The target is the bacteriophage CI repressor protein from Leptospira.

Target sequence: MEHDNTEIISEEIAERFTYALEYLKKNFGETQNSIASRMKIASSNLSRIANRKIPLTWPMAITFEYVTDVSAEWVFYGKADMFVDKKRGGNFTDDEIRFFTKIKKNAELFKIVKALSMTKSDKYELILNLVLNLNK

Starting binder: MSESRSGRLTRRERLLIAAANGLAAFDRYLEAKESGGSSPEEIREAADIARRAYRVVQRLLEEEERERQ

Modelled complex:
């Protein structure tokens, strides 16, 4: 075990990994706890990697890619796009289009959703429950 | 205190963030394609954000459904 683990904690890898975690949280609400749960690891492992307490291994980077679509090659080598994406030319599926256009066509719903994205999280439960009750 | 709360988002909060940012990105994508004033990279990033946000929303809804069973 100790004899085979010569991985060095890389500043560049840790910086890209931390950037990815912050990007996922800021843009998608993906928390370290949610990501770690889906990776089947303790959430402290992600924070320890980001804080340079332990190295990111290649197998863990591959698991992280599977769960988040953040490219393991980008994290490790800084090459390729940050996200793996095999979709072509900005084509959306019909379900994606319907989801967004249904919300967009309702201008008041769009304003509500945008306002919620700027609201502090401790108010989200109250607001969401009001919206759900209105749809009964 | 607030940092601890911002580091721990409920499923509802994650859903709202993903939906709001995804919708904004989808709107930027549509405007950029129609106007012609945006770079290919800006168009691609907006589309990528919207598609990933949709996937996050769908996963969170599926998780909620599973937990109610």
């Amino acid at each position: 075990m100790e004899h085979d683990n010569t991985e060095i904690i890389s500043e560049e890898i840790a910086e890209r990994f931390t950037y990815a975690l912050e990007y996922l949280k800021k843009n998608f609400g993906e928390t370290q706890n949610s990501i770690a749960s889906r990776m089947k690891i303790a959430s402290s492992n992600l924070s320890r990697i980001a804080n340079r307490k332990i190295p990111l291994t290649w197998p863990m980077a591959i698991t992280f890619e599977y769960v988040t679509d953040v490219s393991a090659e980008w994290v490790f080598y800084g090459k390729a796009d940050m996200f793996v994406d095999k979709k072509r030319g900005g084509n959306f599926t019909d379900d994606e289009i319907r989801f967004f256009t249904k919300i967009k066509k309702n201008a008041e719903l769009f304003k509500i959703v945008k306002a919620l994205s700027m609201t502090k999280s401790d108010k989200y439960e109250l607001i969401l429950n009001l919206v759900l009750n209105l749809n009964k | 205190m607030s940092e601890s709360r911002s580091g721990r988002l409920t499923r509802r909060e994650r859903l709202l963030i993903a939906a709001a940012n995804g919708l904004a990105a989808f709107d930027r994508y549509l405007e950029a394609k129609e106007s012609g004033g945006s770079s290919p990279e800006e168009i691609r990033e907006a589309a990528d954000i919207a598609r990933r946000a949709y996937r996050v929303v769908q996963r969170l809804l599926e998780e909620e459904e599973r937990e109610r069973q």

All structures and binding effects here are computed predictions, and none has been measured.

## Variant 1: A19W/R52K/A53S/V56T

Against the starting design, A19W/R52K/A53S/V56T loses on predicted affinity and has no reliable modelled placement. In the starting binder, A19 on helix 1 only grazes target V113, while R52, A53 and V56 on helix 2 surround target F28. Making that aromatic ring's surroundings more polar may be costly, as may the bulky tryptophan, but the effects cannot be separated. The starting design remains the template.

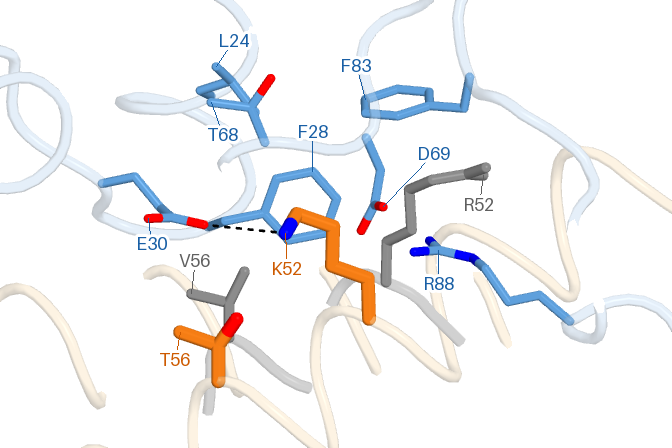
R52K and V56T near target F28, E30 and F83, with old side chains gray, new ones orange and target residues blue. Dashes in these pictures mark polar contacts in a single prediction; the description keeps to bonds found in a majority of the models.

## Variant 2: R12M/E13D/A50K/R51Y

R12M/E13D/A50K/R51Y weakens predicted binding, leaving the binder's position uncertain. In the template, R12 forms a salt bridge with target E125, E13 hydrogen-bonds to target S121, and R51 lies along target G90, F92 and E96. Binder A50 sits against target F92 and F100, where a long, charged lysine plausibly fits poorly, though any of the changes could be responsible.

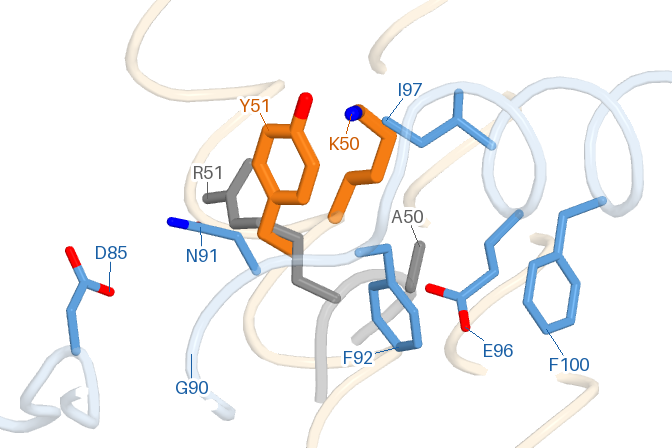
R51Y and A50K with target G90, F92, E96 and F100.

## Variant 3: R59K

Next to the template, R59K is predicted to bind worse, and no dependable complex emerges. Binder R59, on helix 2, pairs with target E30 while resting against the like-charged target R38. Lysine keeps the charge, so arginine's reach and broad hydrogen-bonding head probably matter.

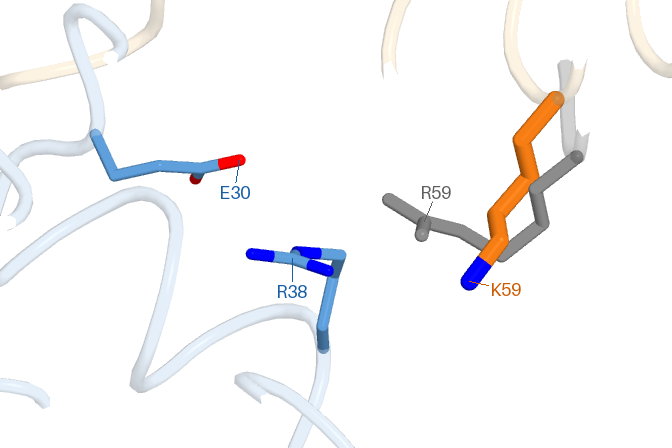
R59K with target E30 and R38.

## Variant 4: E13Q

E13Q roughly ties with the template on predicted affinity. The glutamine on helix 1 keeps contact with target Y124 but loses the hydrogen bond to target S121. Neither that bond nor the negative charge seems essential. The template keeps E13.

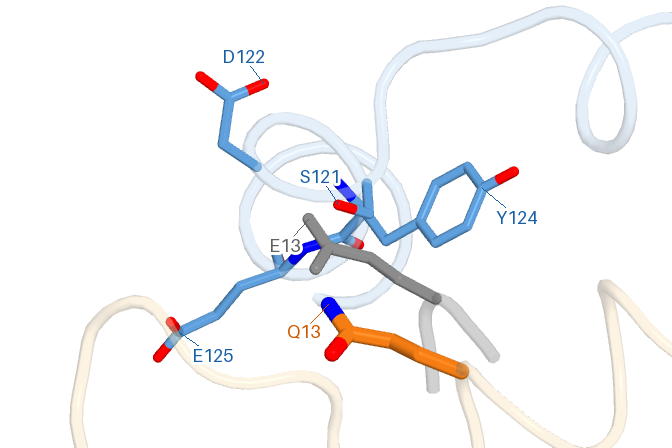
E13Q with target S121, Y124 and E125.

## Variant 5: G22Y/D27N/Y29K/V56A

G22Y/D27N/Y29K/V56A weakens modelled binding and yields no trustworthy arrangement of the chains. The variant neutralizes binder D27, the salt-bridge partner of target K104, removes the Y29 ring from target F92, and shrinks V56 beside target F28 and E30. It also puts a large ring at binder G22, which only brushes target F100. Lost contacts and crowding are both possible causes.

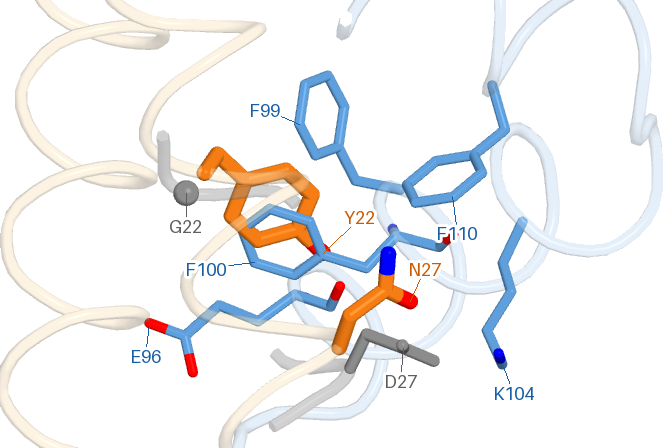
D27N and G22Y near target F100, K104 and F110, with the variant laid onto the earlier design's pose.

## Variant 6: Y54L

The Y54L variant is expected to bind worse than the template, and its placement is unresolved. Binder Y54, on helix 2, spans target D95, E96, F99 and F100. Tyrosine suits this mixed surface, offering a ring to the phenylalanines and a polar tip near the acids. Leucine probably covers too little of it.

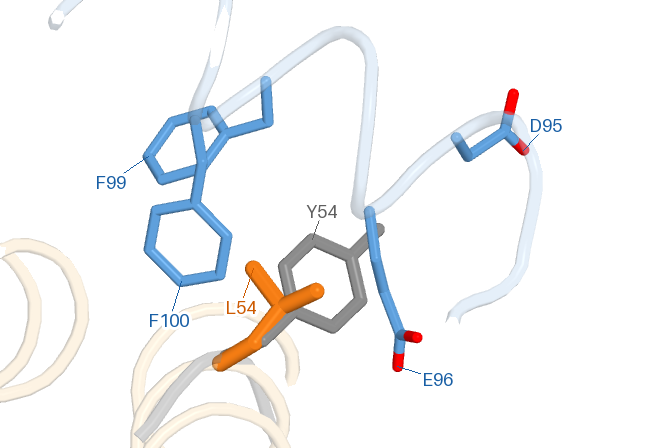
Y54L with target D95, E96, F99 and F100.

## Variant 7: F26Y

Against the template, F26Y wins on predicted affinity. Either ring on helix 1 rests against target F92 and F100, while binder L9 and L30 lose touch with target K25 and K104, respectively. The hydroxyl may suit the polar edge of this aromatic patch, but no new hydrogen bond appears and the contacts do not explain the gain. F26Y joins the template.

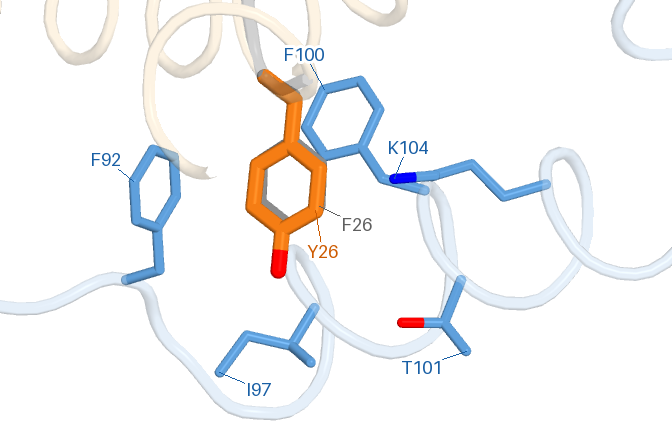
F26Y with target F92, F100 and K104.

## Variant 8: I49F

I49F strengthens predicted binding. Isoleucine at this helix 2 position touches target F28, and phenylalanine reaches target N27 as well. Elsewhere, binder I17 gains contact with target F28 and binder L9 with target K25, although binder D48 comes close to the like-charged target D85. The broader ring likely covers the F28 patch more fully. I49F is carried forward.

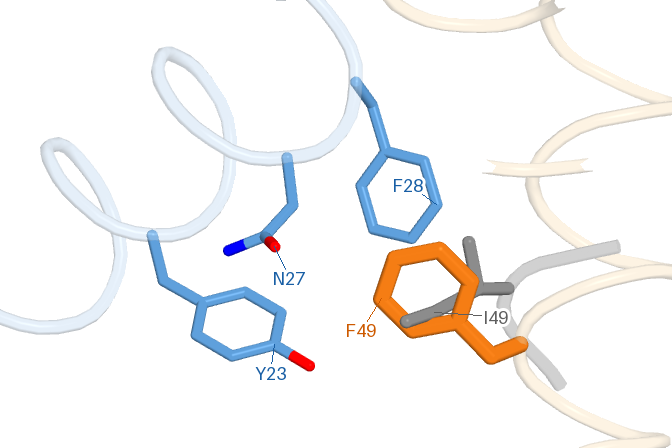
I49F with target Y23, N27 and F28.

## Variant 9: R59K

On the template carrying F26Y/I49F, R59K is again predicted to bind worse. This time the modelled complex shows lysine staying against target R38 but losing the salt bridge to target E30. That leaves like charges together without the compensating pair, a likely reason for the loss. R59 stays.

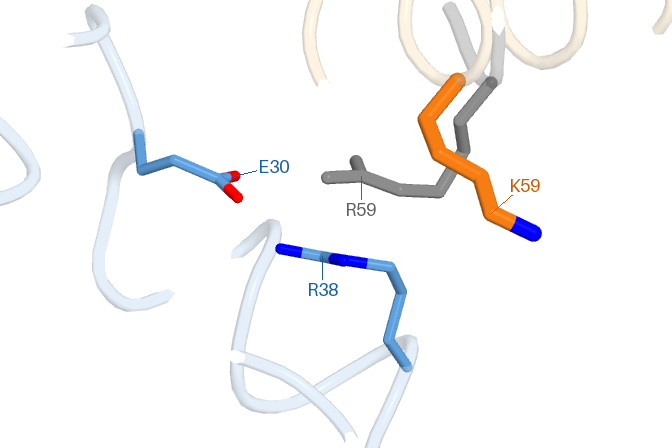
R59K beside target E30 and R38.

## Variant 10: S4R

S4R is about level with the template on predicted affinity. Neither serine nor arginine makes lasting target contact from this spot in the binder's N-terminal loop, so the added charge seems to have nothing to act on. It is not adopted.

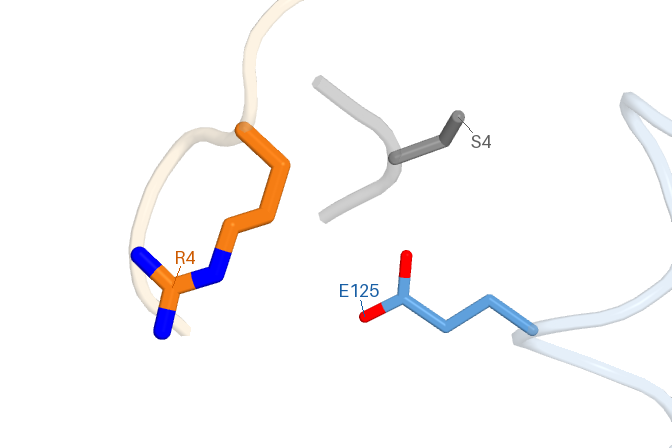
S4R and target E125, with the old binder laid onto the new pose.

## Variant 11: R52Y

R52Y weakens modelled binding. On helix 2, arginine lies against target F28 and F83. Tyrosine keeps both, adds target L24, T68 and D69, and hydrogen-bonds to the T68 backbone, so the contacts alone do not account for the loss. A flexible positive side chain may be preferable near the acidic target D69 and D85. R52 is retained.

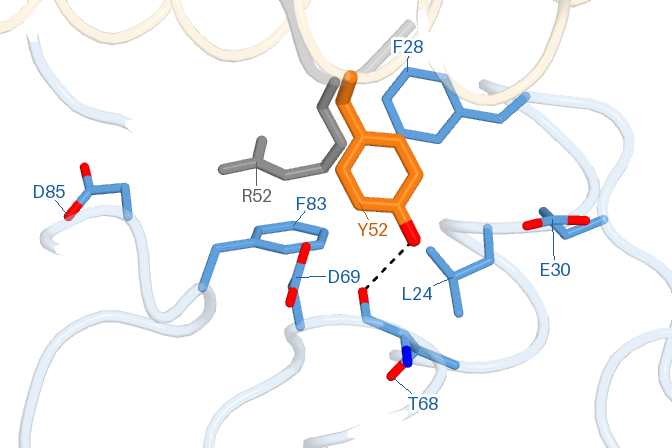
R52Y with target F28, T68, D69, F83 and D85.

## Variant 12: R44D

Next to the template, R44D is predicted to bind worse. Binder R44, on helix 2, forms a salt bridge with target D81, whereas the short aspartate only skims target R88 and G89. The pairing appears to be lost with little in return, and the template is unchanged.

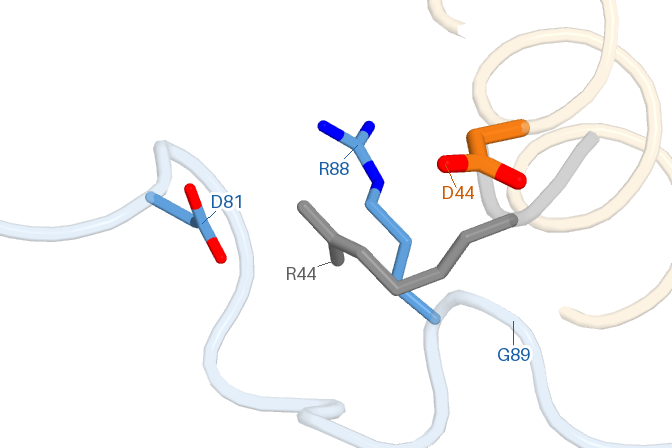
R44D with target D81, R88 and G89.

## Variant 13: S6D/R12E/R44D/D48L

S6D/R12E/R44D/D48L beats the template on predicted affinity. In the binder's N-terminal loop, D6 forms a salt bridge with target K25, where serine had no stable contact. On helix 1, E12 gives up arginine's bridge to target E125 but still touches target L128.

On helix 2, leucine replaces the D48 charge near target D85 and lies along target D85, K86, G89 and G90. Binder D44 now meets target G89 and hydrogen-bonds to the G90 backbone. Since R44D loses alone, its effect may depend on its neighbours: relieving repulsion at binder position 48 could let this target loop settle closer. No single change can be credited, and all four enter the template.

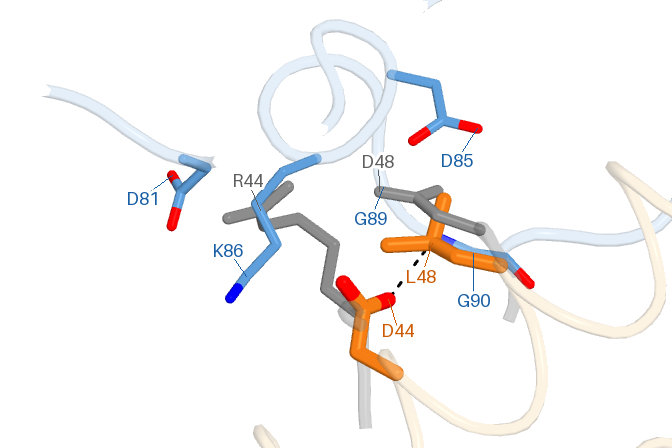
D48L and R44D with target D81, D85, K86, G89 and G90.

## Variant 14: F49V

F49V weakens predicted binding. Where phenylalanine covers target N27 and F28, valine makes only glancing contact with target Y23 and F28, and binder D44 loses its hold on target G89 and G90. Together with I49F, this suggests that the site needs a broad side chain rather than a small branched one. F49 stays.

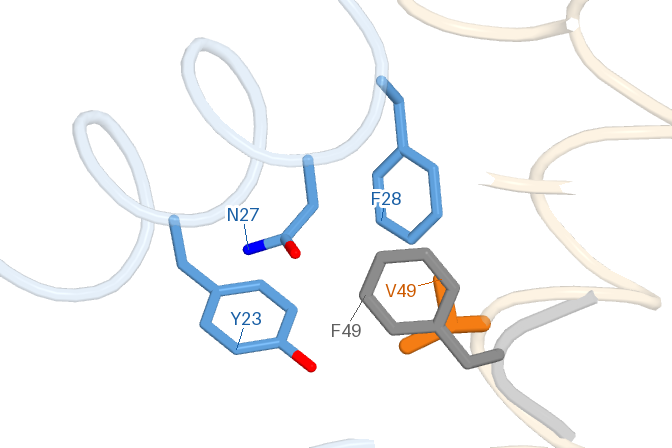
F49V with target Y23, N27 and F28.

## Variant 15: D27E

The D27E variant is expected to bind about as well as the template. Binder D27, on helix 1, bridges to target K104 and K114 and touches target F110, while glutamate only grazes K104. The contacts do not explain the tie, though these bridges may contribute little overall. D27 is kept.

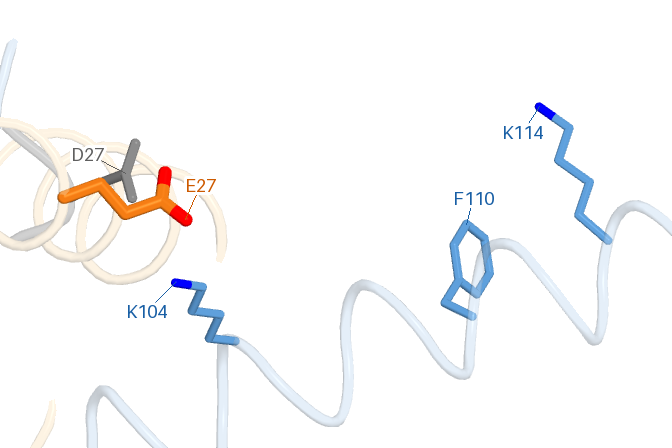
D27E with target K104, F110 and K114.

## Variant 16: V56F

Against the template, V56F loses on predicted affinity. Valine on helix 2 fits against target F28 and E30, and phenylalanine extends further to target L24 and T68. However, binder R59 loses its contacts with target E30 and R38, and E30 pairs with binder R14 instead. The ring may displace a favorable arrangement, so V56 remains.

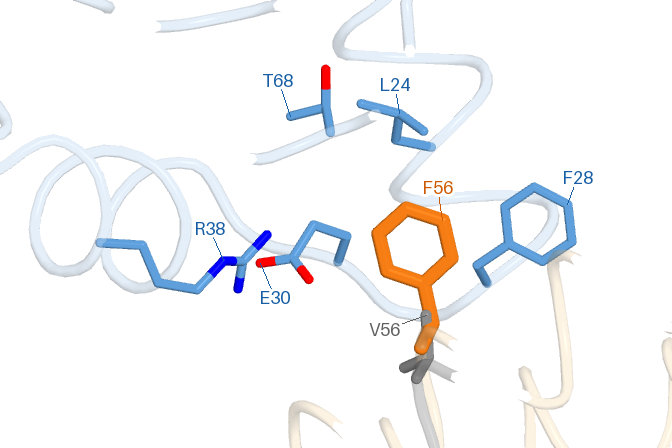
V56F with target L24, F28, E30, R38 and T68.

## What the predictions favor

The best design is variant 13, carrying S6D/R12E/F26Y/R44D/D48L/I49F. It is predicted to bind far better than the starting design, with a confidently modelled interface.

Final binder: MSESRDGRLTREERLLIAAANGLAAYDRYLEAKESGGSSPEEIDEAALFARRAYRVVQRLLEEEERERQ

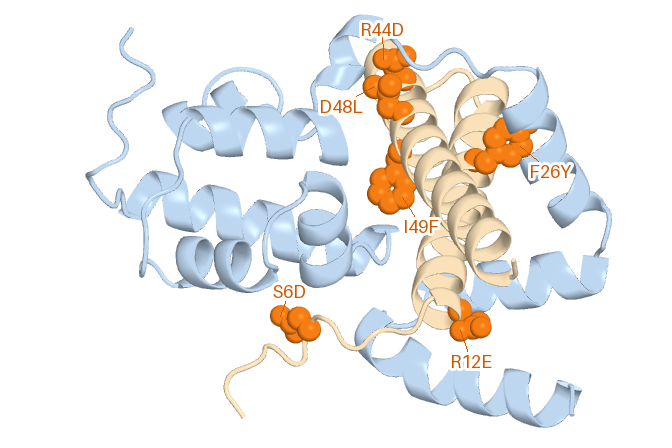
The final complex, with the target pale blue, the binder pale orange and side chains that differ from the start as orange spheres.

The predictions favor covering two aromatic patches on the target. Around target F28, binder I17, A18, F49, R52, A53 and V56 supply the packing, with an aromatic ring preferred at 49 and compact valine over phenylalanine at 56. Across target F92, F99 and F100, binder L23, Y26, Y29, A50, Y54 and V57 carry the interface, with tyrosine favored at 26 and 54.

Around these patches, the models favor arginine at binder 59 for target E30, and arginine over tyrosine at 52. Binder D6 facing target K25, and D44 and L48 along the target loop at G89 and G90, are supported only as a set with E12. Binder positions 4, 13 and 27 tolerate the single changes tried. The predictions argue against shrinking 49 or 54, placing lysine at 59, and introducing D44 on its own. They also caution that a side chain with more contacts, as at 52 and 56, can still weaken modelled binding.